The starting design was a nanobody lying across a helix and a neighbouring strand of its target, a bacterial SCP orthologue domain-containing protein.

Target sequence: MRDQEVLEEVKSTLALLTAKAPGRAIEVRVPPYAAVQCGDGPTHTRGTPANVIEMNAPTWLALAKGEINWADALINGDIIASGVRADLSEYLPLRIQS

Starting nanobody: QVQLVESGGGSVQAGGSLRLSCAASGSGFSFWFFGWYRQAPGKQRELVAAISINGMTLYADFVKGRFTISRDNAKNTVYLQMNSLKPEDTAVYYCKAEEDDDGRIIDDADYWGQGTQVTVSS

Residues are numbered sequentially along each chain, without antibody numbering. All structures and effects on binding described here came from computation, not experiment.

CDR1 and nearby framework residues rested on the helix, from target Lys11 to Lys20. CDR2 reached both the helix and the loop around target Gln97, while CDR3 paired backbone to backbone with the strand at target Ala35. Each round mutated the parent, the best nanobody so far.

## Round 1: positions 32, 33, 55 and 106

Tryptophan 32 went to phenylalanine, phenylalanine 33 to isoleucine, glycine 55 to arginine and isoleucine 106 to valine. The old residues had, respectively, touched target Lys11, touched Ala19, grazed Gln97 and held the strand at Ala35 and Val36. Predicted binding was far weaker. No reliable complex emerged, so no single mutation could be blamed.

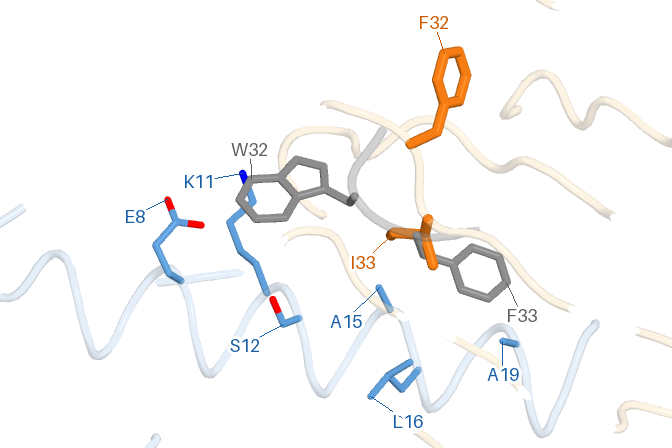
Positions 32 and 33 mutated to phenylalanine and isoleucine near target Lys11 and Ala19, with old side chains gray, new ones orange and target residues blue. Only one of the repeated predictions is pictured each time, with dashes for its possible hydrogen bonds; the text follows the consensus of the predictions, so the two can differ.

## Round 2: position 33

Phenylalanine 33, which lay against target Ala19, was mutated to glutamine. Computed binding went down. Gln33 hydrogen-bonded to the backbone of target Ala15, but binder Trp32 and Arg104 lost contacts. A polar amide probably suited this alanine-rich surface poorly.

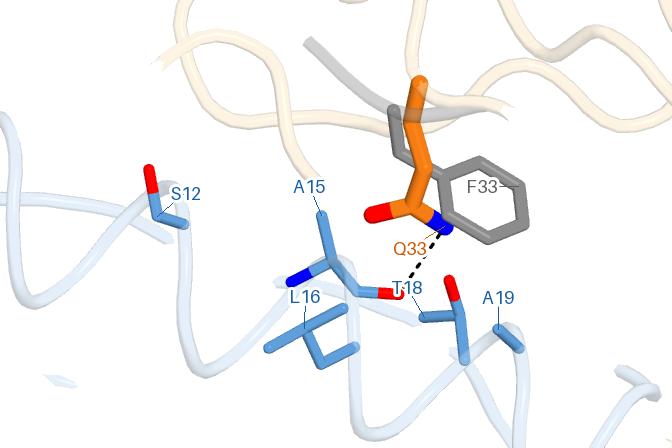
Phenylalanine 33 to glutamine, with target Ala15 and Ala19.

## Round 3: position 32

Tryptophan 32, resting on target Lys11, was mutated to isoleucine. The design came out far ahead in the prediction and became the parent. Ile32 touched both Lys11 and Ala15 of the target, suggesting that a compact, branched side chain fitted the helix better than a broad ring.

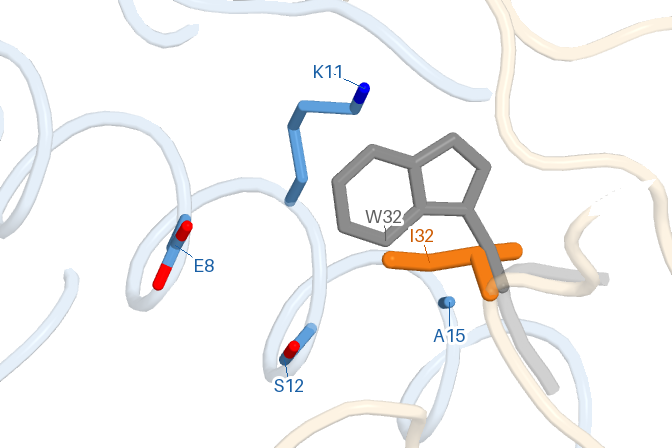
Tryptophan 32 to isoleucine, with target Lys11 and Ala15.

## Round 4: positions 56, 104, 105 and 107

Methionine 56 went to leucine, arginine 104 to phenylalanine, and both isoleucine 105 and aspartate 107 to asparagine. Met56 had touched target Glu9, Thr13 and Ile96; in this parent, the other three only brushed the target. Predicted binding was stronger, and all four were kept.

Phe104 covered target Pro31 through Ala35 and made a backbone hydrogen bond to Ala35. Asn107 reached target Thr18, Arg24, Val36 and Gln37. Leu56 retained only target Ile96, and Asn105 remained peripheral. A better-seated CDR3 may explain the gain, though no mutation was isolated.

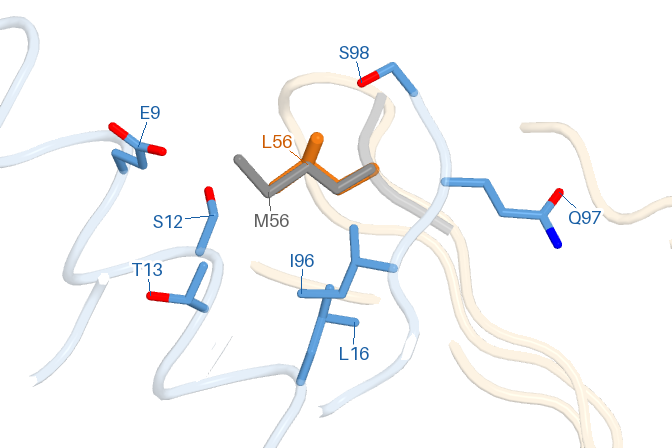
Methionine 56 to leucine, with target Glu9, Thr13 and Ile96.

## Round 5: positions 33, 53 and 108

Phenylalanine 33 went to leucine, isoleucine 53 to serine and aspartate 108 to glycine. Phe33 had covered target Ala15 and Ala19, Ile53 had grazed Ser12, and Asp108 had formed a salt bridge with Arg24. Computed binding held level, and the parent stayed. Leu33 settled on target Ala15 and Leu16, the salt bridge vanished, and gains and losses elsewhere may have cancelled.

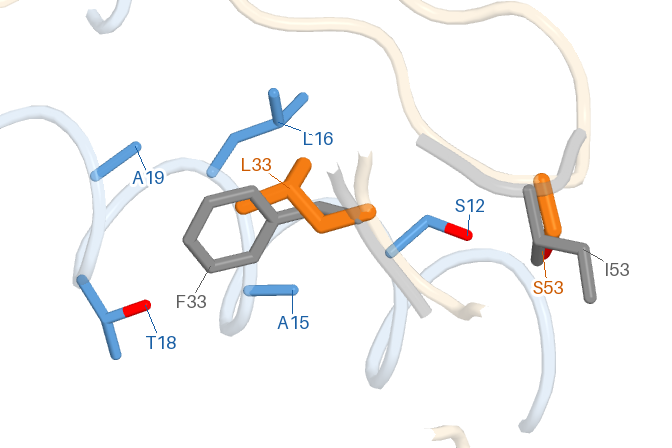
Phenylalanine 33 to leucine and isoleucine 53 to serine, with target Ser12, Ala15 and Leu16.

## Round 6: position 100

Aspartate 100, salt-bridged to target Lys11, was mutated to glutamate. Predicted binding hardly moved, so aspartate remained. Glu100 kept the bridge, the flexible lysine presumably accommodating either length of acid.

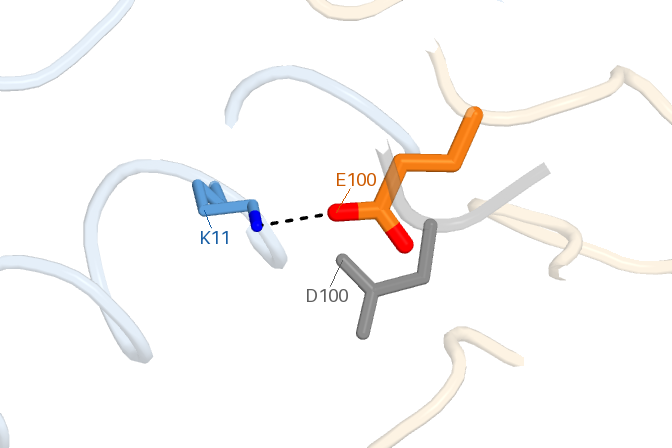
Aspartate 100 to glutamate, with target Lys11.

## Round 7: positions 52, 56, 57 and 106

Serine 52 went to glycine, leucine 56 to phenylalanine, threonine 57 to isoleucine and isoleucine 106 to lysine. Ser52 had touched target Ser12 and Leu16, and Leu56 target Ile96; Thr57 and Ile106 had made backbone bonds to target Gln97 and Ala35. The set was computed to be unfavorable.

The nanobody shifted. Phe56 found many new neighbours, but Ile57 paired with target Ile96 instead, and Lys106 lost the strand bond. Disturbing both backbone anchors may have outweighed the added packing.

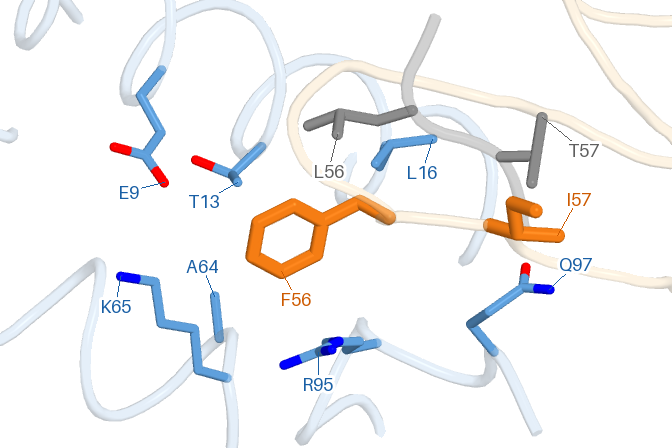
Leucine 56 to phenylalanine and threonine 57 to isoleucine, with target Thr13, Leu16, Arg95 and Gln97.

## Round 8: position 55

Glycine 55, barely reaching target Gln97 and Ser98, was mutated to leucine. The prediction was essentially unchanged, and glycine stayed. Leu55 was equally remote, apparently with nothing to pack against.

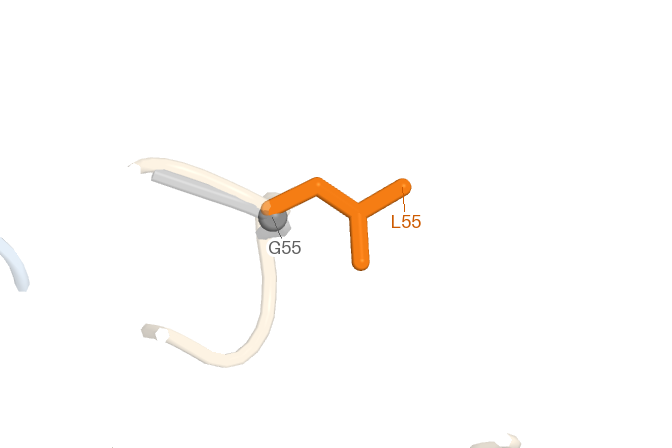
Glycine 55 to leucine, with no target residue close enough to draw.

## Round 9: position 57

Threonine 57, hydrogen-bonded twice to the backbone of target Gln97, was mutated to alanine. The variant tied with the parent in the prediction and was not kept. Ala57 preserved the bond between backbones, suggesting that the hydroxyl was dispensable.

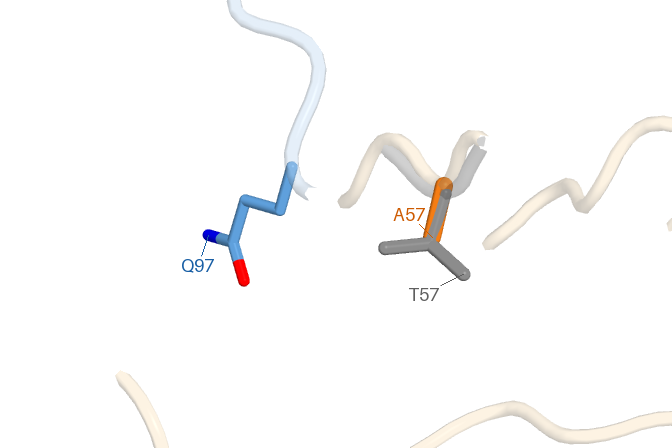
Threonine 57 to alanine, with target Gln97.

## Round 10: positions 57, 100 and 106

Threonine 57 and isoleucine 106 both went to arginine, and aspartate 100 to methionine. The first two had anchored target Gln97 and Ala35, and the aspartate had paired with target Lys11. Computed binding was similar, leaving the parent in place. Both backbone bonds survived, while Met100 lay against target Lys11 and Arg106 hydrogen-bonded to target Thr18, perhaps offsetting the lost salt bridge.

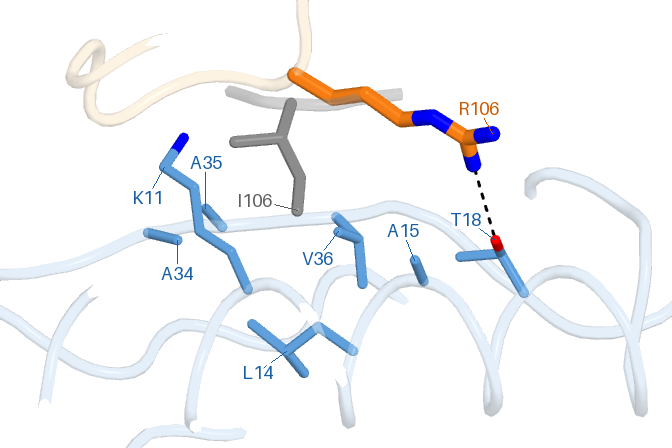
Isoleucine 106 to arginine, with target Thr18, Ala35 and Val36.

## Round 11: positions 52, 59 and 102

Serine 52 went to arginine, tyrosine 59 to tryptophan and aspartate 102 to leucine. Ser52 had sat against target Ser12 and Leu16, Tyr59 against Gln97, and Asp102 loosely near Lys11. Computed binding fell sharply. The model could not place the nanobody with confidence. Arginine may have been too large for a site so near the helix, but it was not tested alone.

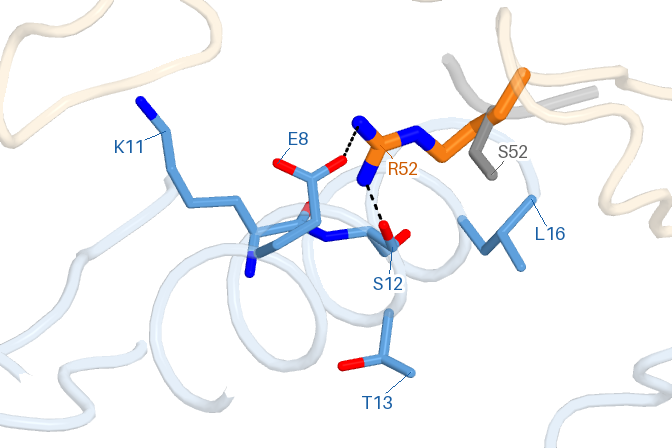
Serine 52 to arginine, with target Ser12 and Leu16.

## Round 12: positions 33, 57 and 108

Phenylalanine 33 went to leucine, threonine 57 to serine and aspartate 108 to glycine. Their target partners had been Ala15 and Ala19, Gln97, and Arg24, respectively. The trio was predicted to boost binding and became the parent.

Leu33 lay on target Ala15 and Leu16, Ser57 kept both bonds to target Gln97, and Gly108 made no lasting contact. Round 5 had shared two of these mutations, so adding Ser57 or retaining Ile53 may have mattered; the contacts did not explain the gain.

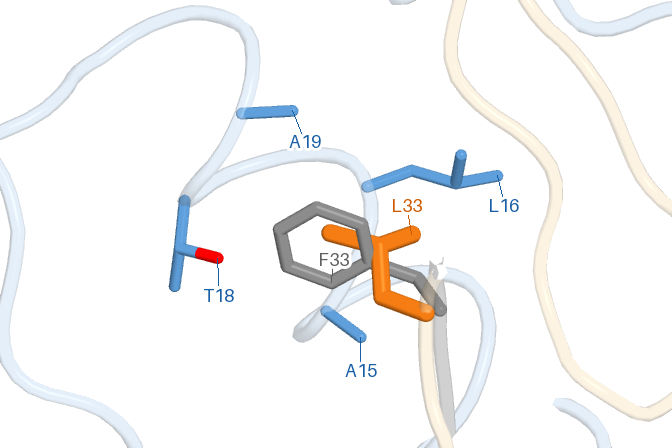
Phenylalanine 33 to leucine, with target Ala15, Leu16 and Ala19.

## Round 13: positions 57, 104 and 106

Serine 57 went to asparagine, phenylalanine 104 to tyrosine and isoleucine 106 to tryptophan. Ser57 had bonded to target Gln97, Phe104 had covered Pro31 through Ala35, and Ile106 had touched Lys11, Ala35 and Val36. Predicted binding stayed about the same, and none was adopted. The bonds between backbones persisted. Trp106 added target Ala15, but binder Asn107 lost target Val36 and Gln37, possibly an even trade.

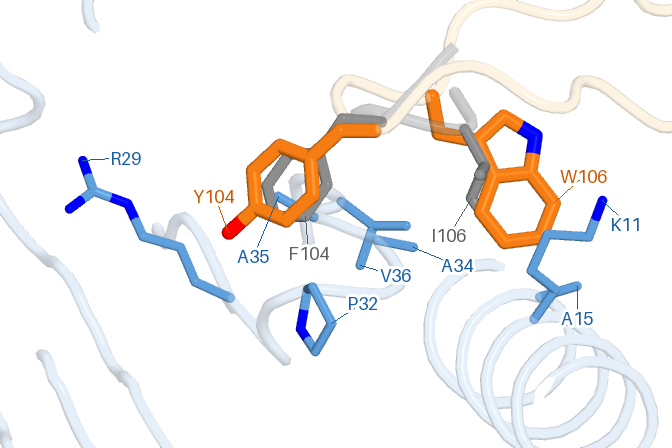
Phenylalanine 104 to tyrosine and isoleucine 106 to tryptophan, with target Lys11, Pro32 and Val36.

## Round 14: positions 51, 53 and 55

Isoleucine 51 went to proline, isoleucine 53 to valine and glycine 55 to alanine. All had been marginal contacts, near target Leu16, Ser12 and Gln97, respectively. The design came out far behind in the prediction. Binder Leu33 lost target Leu16, and Ser57 lost one bond to target Gln97. Proline, lacking a backbone amide hydrogen, may have distorted the base of CDR2, though its effect was not separated from the others.

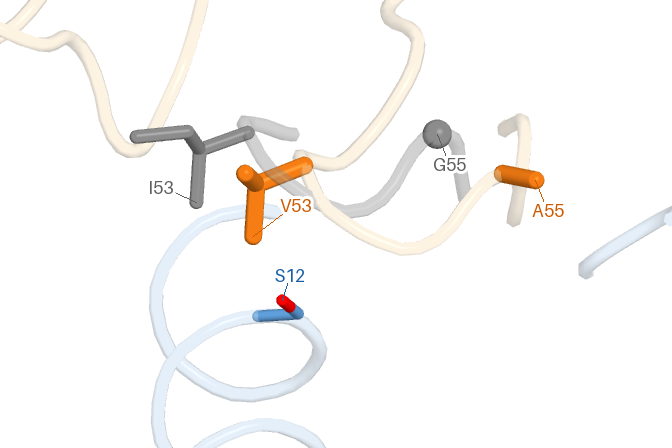
Isoleucine 53 to valine and glycine 55 to alanine, with target Ser12.

## Round 15: position 33

Leucine 33, lying on target Ala15 and Leu16, was mutated to arginine. This was predicted to diminish binding greatly. Arg33 actually made more contacts, including hydrogen bonds to target Ala15 and Thr18. These probably could not repay the cost of stripping water from a charge on a largely nonpolar patch, echoing the glutamine of round 2.

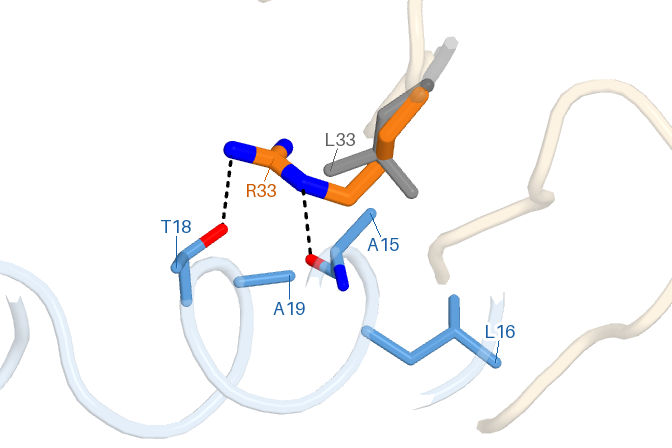
Leucine 33 to arginine, with target Ala15, Leu16, Thr18 and Ala19.

## Round 16: position 55

Glycine 55, still at the fringe near target Gln97 and Ser98, was mutated to histidine. Computed binding showed no real change, and glycine remained. Like leucine, histidine scarcely reached the target.

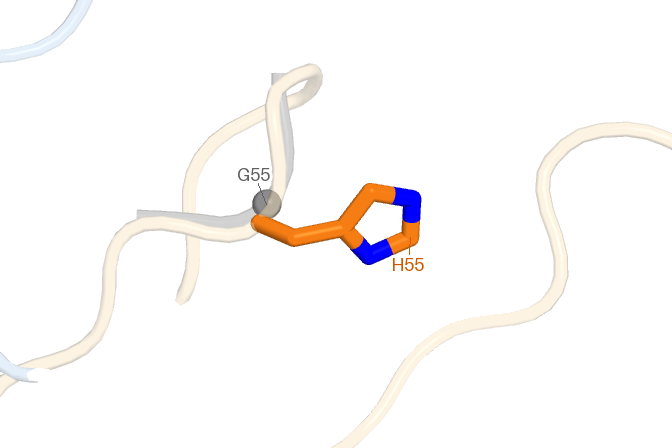
Glycine 55 to histidine, with no target residue near enough to show.

## What the predictions favor

The best design came from round 12 and carried the mutations of rounds 3, 4 and 12. Its interface was modelled confidently, and its predicted binding was far stronger than the start's.

Final nanobody: QVQLVESGGGSVQAGGSLRLSCAASGSGFSFILFGWYRQAPGKQRELVAAISINGLSLYADFVKGRFTISRDNAKNTVYLQMNSLKPEDTAVYYCKAEEDDDGFNINGADYWGQGTQVTVSS

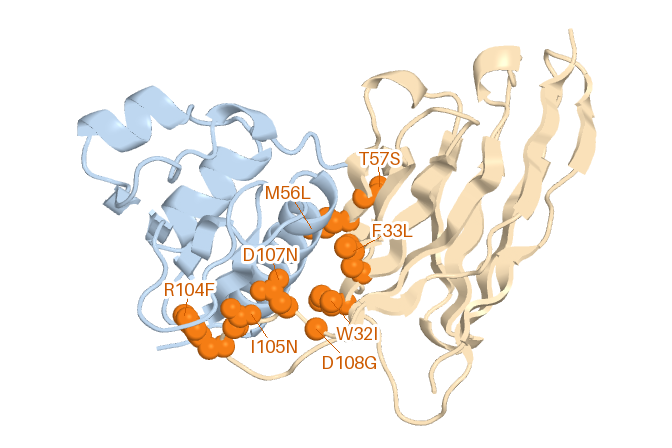
The final complex, with the target pale blue, the binder pale orange and side chains that differ from the start as orange spheres.

Against the target helix at Lys11, Ala15 and Leu16, the predictions favored nonpolar side chains: isoleucine at binder position 32, the clearest single gain, and leucine or phenylalanine at 33. Binder Ser52 and Asn54 met target Ser12, while Leu56 and Leu58 covered target Ile96 and Leu16. Either acid at binder position 100 paired with target Lys11.

Two backbone anchors flanked the helix: binder 57 with target Gln97, and binder 104 and 106 with target Ala35. Positions 57 and 106 accepted varied side chains when those bonds survived. An aromatic ring at 104 covered the target's Pro31 loop, with binder Asn107 further along the strand. Leucine or histidine at 55 added nothing.

The predictions argued against glutamine or arginine at binder position 33, even with extra hydrogen bonds. Less certainly, since these came in groups, they disfavored proline at 51, a bulky residue at 52 and changes that displaced the backbone anchors.